The target was an MmcQ/YjbR family DNA-binding protein from Bacillota, possibly a single domain of it, and the binder was a 121-residue nanobody.

Target sequence: MNRNNFINYLQQEYICDVDYPWEKYPDYVVIRRRDNQKWFAGIFAIKGYQLGQDTNEPMDVVNLKCEPDLIPNLIRESGIYPAYHMNKQHWISMDIERYEDIEKLKMLVDMSYRLVGKK

Starting nanobody: QVQLQESGGGLVQAGGSLRLSCTYSGQVGDTYRFGWFRQAPGKERETVATIDLMFGETQYADAVKGRFTISRDNAKDTVYLEMNSLKPEDTAVYYCASNDEQGRPGRWDNWGQGTQVTVSS

A model of the two together, with the target as the first chain:
Amino acid sequence: MNRNNFINYLQQEYICDVDYPWEKYPDYVVIRRRDNQKWFAGIFAIKGYQLGQDTNEPMDVVNLKCEPDLIPNLIRESGIYPAYHMNKQHWISMDIERYEDIEKLKMLVDMSYRLVGKK
Amino acid sequence: QVQLQESGGGLVQAGGSLRLSCTYSGQVGDTYRFGWFRQAPGKERETVATIDLMFGETQYADAVKGRFTISRDNAKDTVYLEMNSLKPEDTAVYYCASNDEQGRPGRWDNWGQGTQVTVSS
Repeated sequence: MNRNNFINYLQQEYICDVDYPWEKYPDYVVIRRRDNQKWFAGIFAIKGYQLGQDTNEPMDVVNLKCEPDLIPNLIRESGIYPAYHMNKQHWISMDIERYEDIEKLKMLVDMSYRLVGKK
Repeated sequence: QVQLQESGGGLVQAGGSLRLSCTYSGQVGDTYRFGWFRQAPGKERETVATIDLMFGETQYADAVKGRFTISRDNAKDTVYLEMNSLKPEDTAVYYCASNDEQGRPGRWDNWGQGTQVTVSS
């Protein structure tokens, strides 16, 4: 799923706001729950080496909050990584364009949305 | 919940320097941003400097640009404010604050108790 289609999907499915909190990174976007303004998706245009891959290829990734117990198994899948910059015990990064199981991507977005709404 | 403790305040002559420290503990893993704030008697609390923990992006109040530097040392769980070329106008109680779990822009969820900085003529 390309970056723009993914953002459009999130805006259609969730009551949310789109925010660009970093001046030095104008393409870095967060999708916030409207009710508490906490983001449940951070979308970044990066290179593969920034996730420890042996590549300089471009990647559009989404950071999602995840149940800690699920993370060790999820990051063994192709296209799912320990989180870019964020707490790796609670967040994952997913390659938006190359991850093939769209229904699983949507389910992981739902998990992030619910977890960010707690407290 | 994040606990914050400031130190390093004191009395200093105009033109002098101080380094404030903010040690953090508790549920720090999802902290997105730290900030330094100050409040002089009879005035509203104001932002001094902020630092983003994801990308290291910093922001400064105009009154302190070029004189103050915010930084972090994750190995020591500490955020610093280096204050140089201090002026009597910098006299205030300085507070450290943090923004929990992708909190709202401009919203600060946790606060320290404050440390007094007094700059004499």

The site consisted mainly of loops, with an aromatic patch around the target's Trp22, Tyr25, Tyr28 and Trp39, and basic residues including Lys24, Arg32 and Lys38. Initially the nanobody's CDR2 lay against the aromatic patch, while CDR3 reached Arg32 and Lys38. Numbering ran sequentially along each chain, not by an antibody scheme.

All structures and outcomes here were computed, so the verdicts reflect predicted interfaces and no measured affinity. Each variant was compared with the baseline, the best design up to that point.

## Variant 1: Y32H, G103Q

With Y32H in CDR1 and G103Q in CDR3, predicted affinity was higher, and both were kept. His32 gave up the tyrosine's contacts with target Trp22 and Trp39. Gln103 only grazed target Asn36 and Lys38, losing the glycine's backbone hydrogen bond to Arg32. The gain may have arisen nearby, where binder Asp30 now hydrogen-bonded to His85 and Thr31 met Trp39.

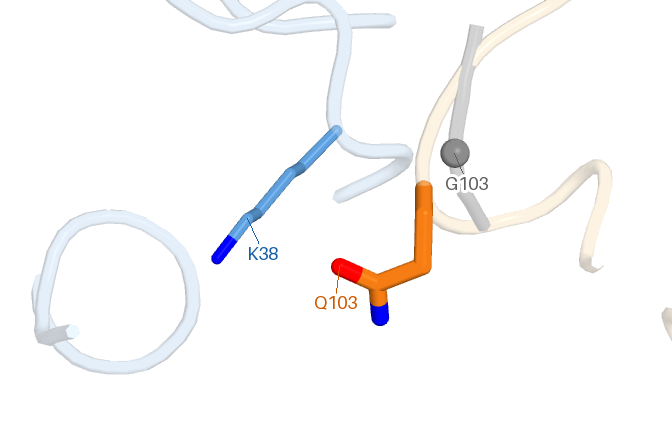
G103Q beside target Lys38, with the old side chain gray, the new one orange and target residues blue. Each close-up shows one of several predicted models, with close polar atoms joined by dashes; the text follows the consensus of the predictions, so the two can differ.

## Variant 2: F55I, Q103W

F55I in CDR2, together with Q103W, gave a much weaker predicted binder. Ile55 retained target Trp22, Tyr25 and Tyr28 but lost Phe44, Tyr84 and His85. The bulky Trp103 lay against target Pro21 and Trp22, and the pose shifted, breaking binder Asp30's bond to His85.

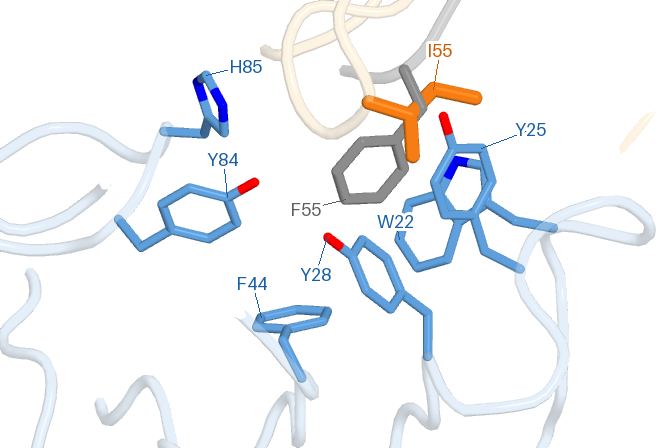
F55I among target Trp22, Tyr25, Tyr28, Phe44, Tyr84 and His85.

## Variant 3: T31D, Q102M

Predicted affinity fell sharply with T31D and Q102M. Asp31 kept target Met86 but left Trp39, perhaps because a carboxylate suits an aromatic face poorly. Met102 made nonpolar contacts with target Lys38, Trp39, Met86 and Trp91, but the glutamine's hydrogen bonds to the Trp39 backbone were gone.

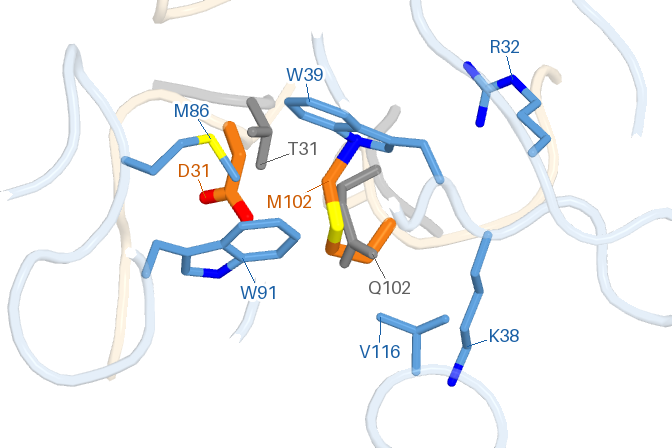
Q102M and T31D near target Lys38, Trp39, Met86 and Trp91.

## Variant 4: T31I, E57M

The variant carrying T31I and E57M was expected to be a far weaker binder. Ile31 lost the threonine's hold on target Trp39 and Met86. In CDR2, Met57 still touched target Trp22 and Lys24 but could not reproduce the glutamate's hydrogen bonds to the backbone of Glu23 and Lys24.

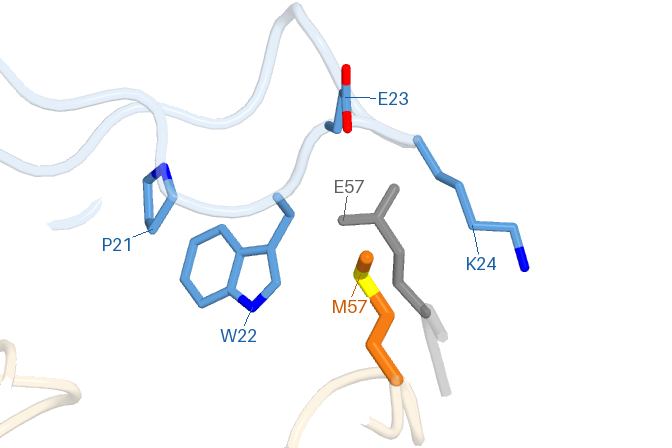
E57M beside target Pro21, Trp22, Glu23 and Lys24.

## Variant 5: F55V, P105D

Combining F55V with P105D lowered predicted affinity greatly. The small Val55 reached only target Trp22, Tyr25 and Tyr28, and Asp105 lost the proline's contacts with Arg32 and Gln37. The pose moved, and binder Asp30 traded His85 for a salt bridge with target Lys65.

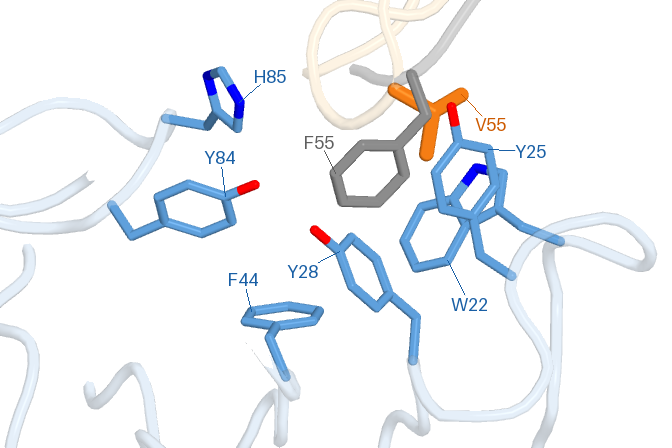
F55V with target Trp22, Tyr25, Tyr28, Phe44, Tyr84 and His85.

## Variant 6: F55Q, P105L

For F55Q with P105L, predicted affinity was far lower. No reliable binding arrangement emerged, so new contacts could not be read. A polar amide may have suited the target's aromatic patch poorly, and removing binder Pro105 may have loosened CDR3.

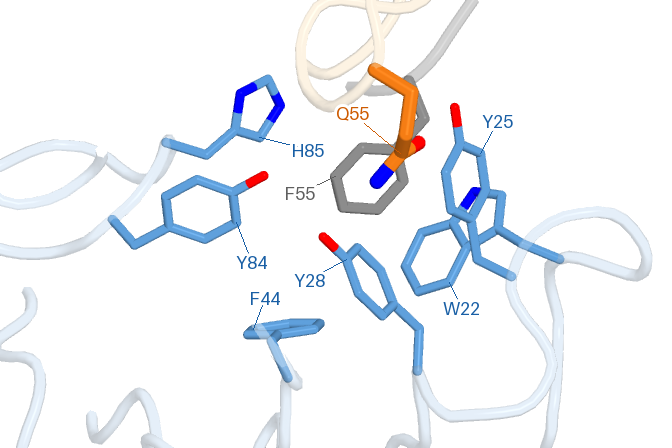
F55Q shown with target Trp22, Tyr25, Tyr28 and Phe44.

## Variant 7: F55Y, E57D

F55Y and E57D produced a much weaker predicted binder, which could not be placed with confidence. Tyrosine added a hydroxyl to a ring surrounded by target aromatics, while the shorter aspartate may have fallen short of the backbone at target Glu23 and Lys24.

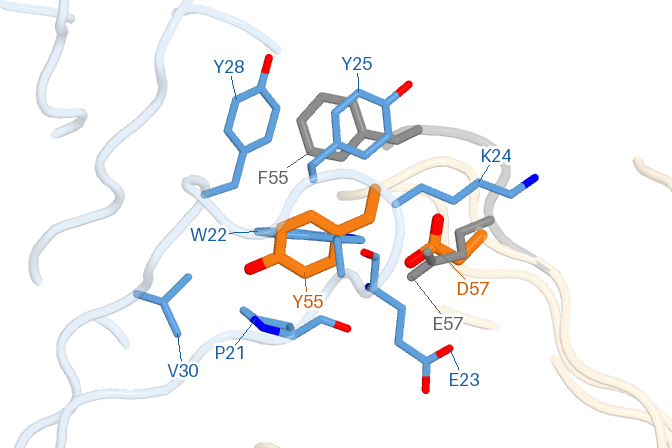
F55Y and E57D, laid onto the baseline's pose, near target Trp22, Glu23, Lys24, Tyr25 and Tyr28.

## Variant 8: F55Y, R104T

Pairing F55Y with R104T also left predicted affinity far lower, and the pose uncertain. Binder Arg104 had made no lasting target contact, so suspicion fell on the tyrosine shared with variant 7, although it was never tested alone.

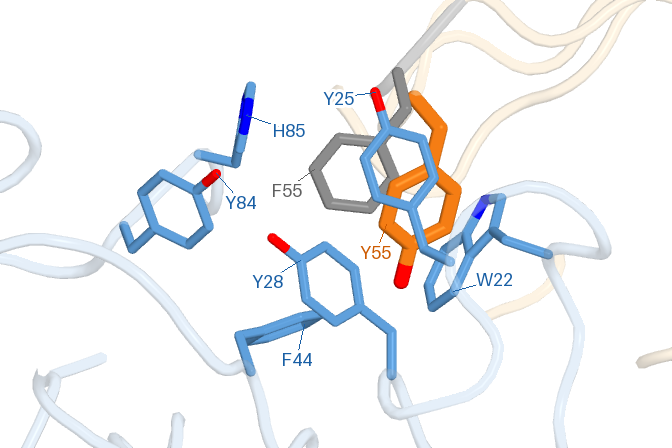
F55Y, laid onto the baseline's pose, among target Trp22, Tyr25, Tyr28 and Phe44.

## Variant 9: F55W, E101D

With F55W and E101D, the nanobody was expected to bind much more weakly. The model found no dependable pose. Binder Glu101 had bonded to target Arg32 through its backbone, which aspartate could in principle preserve, so an oversized ring at position 55 was a plausible cause.

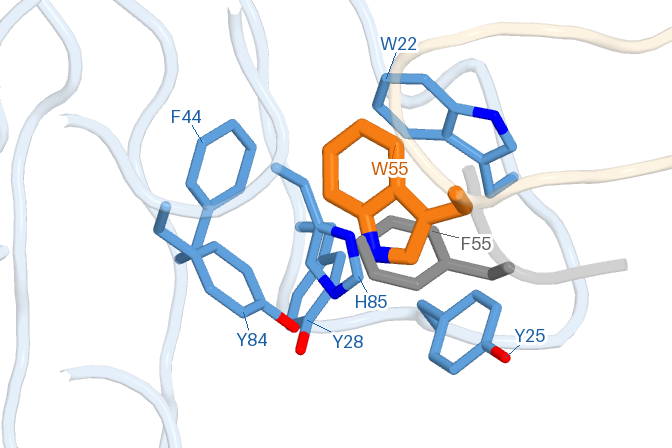
F55W with target Trp22, Tyr25, Tyr28, Phe44, Tyr84 and His85.

## Variant 10: E57N, R104H, P105E

Predicted affinity was lower after E57N, R104H and P105E. Asn57 kept the hydrogen bond to the target's Lys24 backbone but not to Glu23. His104 merely brushed target Arg32 and Gln37, and Glu105 retained only Gln37. Binder Glu101 gained a salt bridge to Arg32 but also approached the like-charged Asp19.

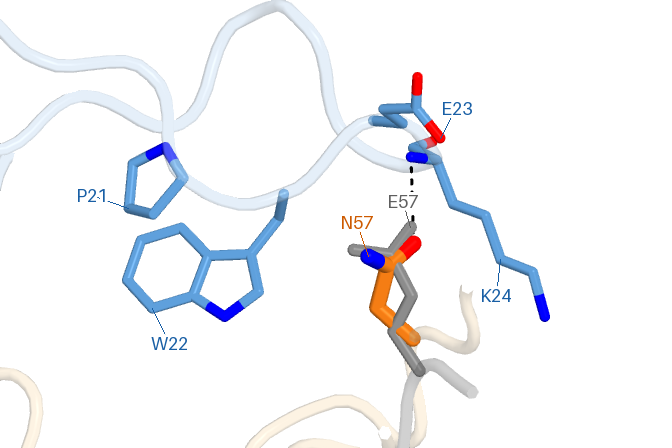
E57N beside target Pro21, Trp22, Glu23 and Lys24.

## Variant 11: Q103D, W108Y

The CDR3 replacements Q103D and W108Y raised predicted affinity, and both entered the baseline. Asp103 turned a glancing contact into a salt bridge with target Lys38. That was the visible gain, though an indirect effect of position 108, which had no steady target contact before or after, remained possible.

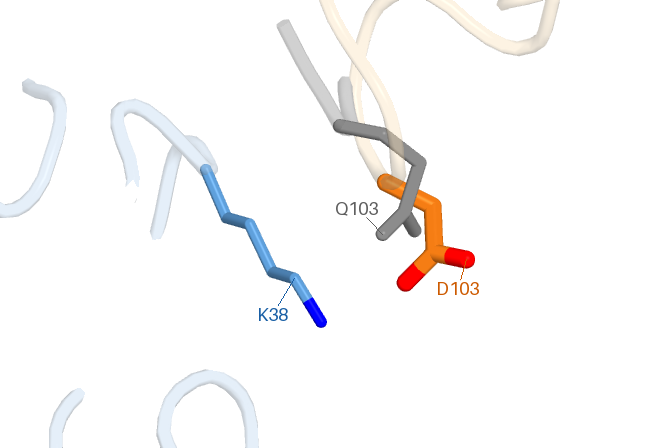
Q103D beside target Lys38.

## Variant 12: D103Q, G106N

D103Q with G106N was expected to be a weaker binder. Gln103 rested against target Lys38 without the charge pairing, and binder Phe55 lost touch with Phe44. Asn106 made no steady contact, but replacing a glycine could have constrained the loop.

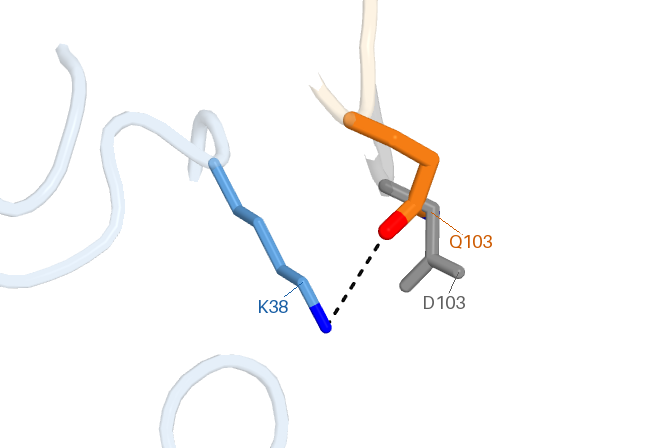
D103Q beside target Lys38.

## Variant 13: T31F, F55M, E57I

T31F, F55M and E57I together sent predicted affinity far lower, leaving no trustworthy pose. They enlarged the residue that had touched target Trp39 and Met86, put a flexible chain in the aromatic patch, and removed the carboxylate bonded to Glu23 and Lys24. Their effects could not be separated.

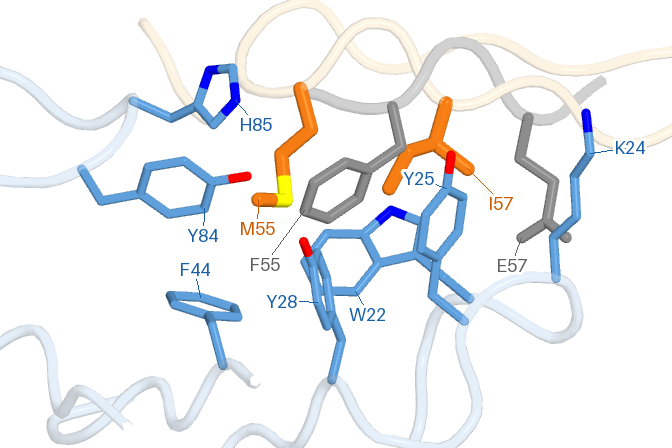
F55M and E57I near target Trp22, Lys24, Tyr25 and Tyr28.

## Variant 14: H32Y, E57D, Q102F

A much weaker predicted binder resulted from H32Y, E57D and Q102F, and its placement was unresolved. Besides restoring the original Tyr32, these shortened Glu57 and removed Gln102's amide, plausibly disrupting hydrogen bonds to the target backbone at Glu23, Lys24 and Trp39.

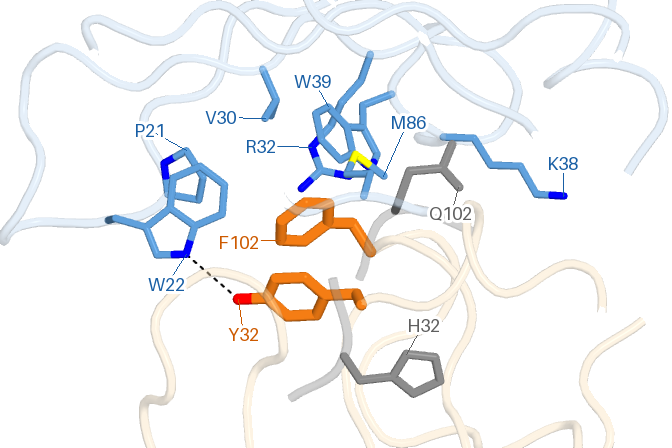
Q102F and H32Y near target Trp22, Arg32, Lys38, Trp39 and Met86.

## Variant 15: D30L, D52L

Under D30L in CDR1 and D52L in CDR2, predicted affinity dropped steeply. No convincing complex was modelled. Binder Asp30 had hydrogen-bonded to target His85, and Asp52 to Trp22; leucine side chains could accept neither bond.

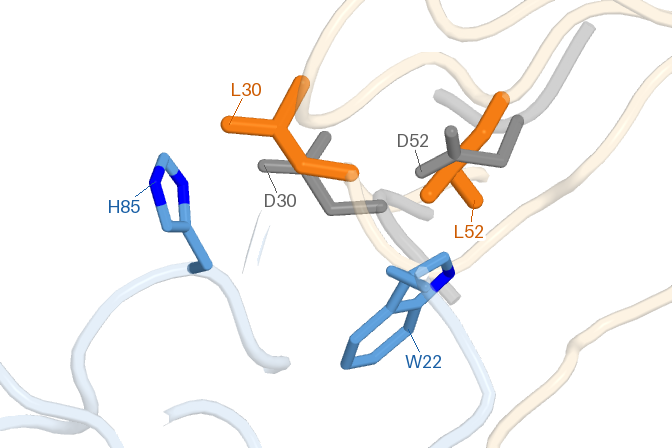
D30L and D52L with target Trp22 and His85.

## Variant 16: F34M, E101M, D103Q

The combination of F34M, E101M and D103Q was expected to be a stronger binder and became the baseline. Met101 preserved the backbone bond to target Arg32 and added nonpolar contact with Trp22 and Trp39. Gln103 exchanged the Lys38 salt bridge for a hydrogen bond, while position 34 remained without steady target contact. Since D103Q had also appeared in a weaker variant, Met101 seemed the likeliest contributor.

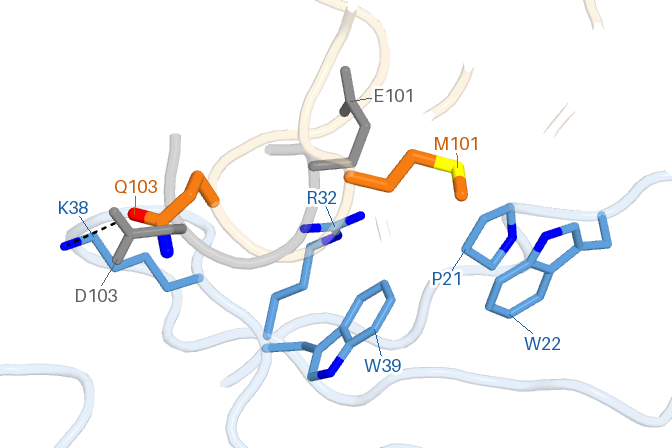
E101M and D103Q near target Trp22, Arg32, Lys38 and Trp39.

## Variant 17: M101E, Q102W, Q103Y

M101E, Q102W and Q103Y made predicted affinity far lower, with no settled pose. Charge returned where methionine had met the target's tryptophans, and large rings displaced the amides that had bonded to Trp39 and Lys38. Crowding or lost hydrogen bonds could have been responsible.

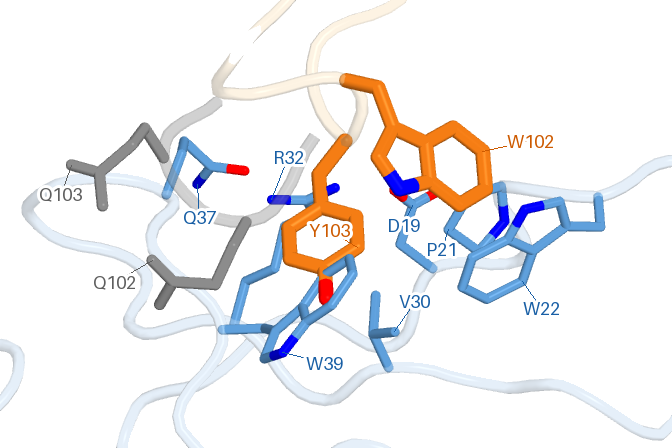
Q102W and Q103Y, laid onto the baseline's pose, near target Trp22, Arg32, Gln37 and Trp39.

## Variant 18: G29S, F55L

Predicted affinity was higher with G29S in CDR1 and F55L, and both were retained. Ser29 made no steady target contact. Leu55 kept target Trp22, Tyr25 and Tyr28 but lost Phe44 and Tyr84, while binder Arg33 gained a hydrogen bond to the Pro21 backbone. Isoleucine and valine had touched the same rings in much weaker variants, so these contacts did not explain the gain; leucine's shape or the accompanying replacements may have mattered.

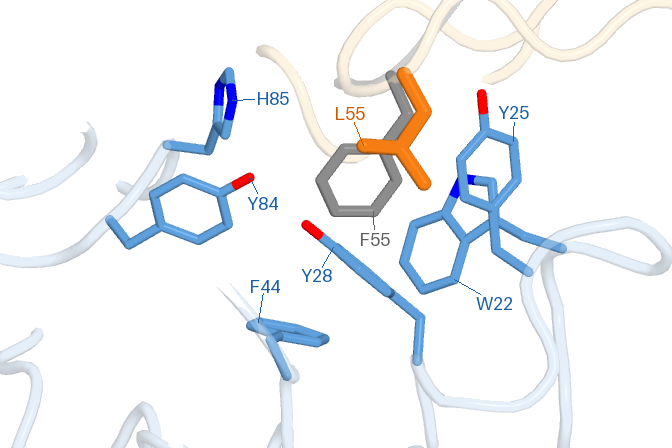
F55L among target Trp22, Tyr25, Tyr28, Phe44, Tyr84 and His85.

## The best design

Variant 18 was best overall, with a confidently modelled interface and much higher predicted affinity than the starting nanobody. It carried G29S, Y32H, F34M, F55L, E101M, G103Q and W108Y.

Final sequence: QVQLQESGGGLVQAGGSLRLSCTYSGQVSDTHRMGWFRQAPGKERETVATIDLMLGETQYADAVKGRFTISRDNAKDTVYLEMNSLKPEDTAVYYCASNDMQQRPGRYDNWGQGTQVTVSS

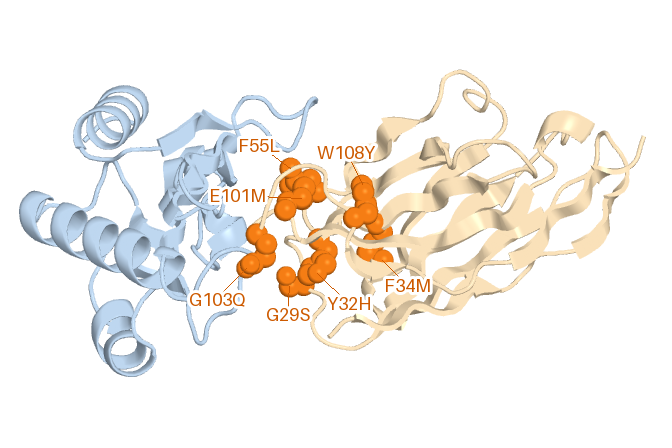
The whole final complex, with the target pale blue, the binder pale orange and side chains differing from the start as orange spheres.

## What the predictions favored

The predictions favored nonpolar side chains against the target's aromatic patch: binder Met54, leucine or phenylalanine at 55, and methionine at 101. Around them, hydrogen bonds joined binder Asp30 to target His85, Asp52 to Trp22, Glu57 to the Glu23 and Lys24 backbone, and Gln102 to the Trp39 backbone. Small Thr31 suited target Trp39 and Met86, Pro105 suited Arg32 and Gln37, and either aspartate or glutamine at 103 could engage Lys38.

Because replacements always came in combination, the warnings remained inferences. The predictions argued against polar, larger or beta-branched side chains at binder position 55, large rings at 102 and 103, shortening Glu57, replacing Thr31 or Pro105, and trading the hydrogen-bonding side chains at 30, 52, 57 and 102 for hydrophobic ones.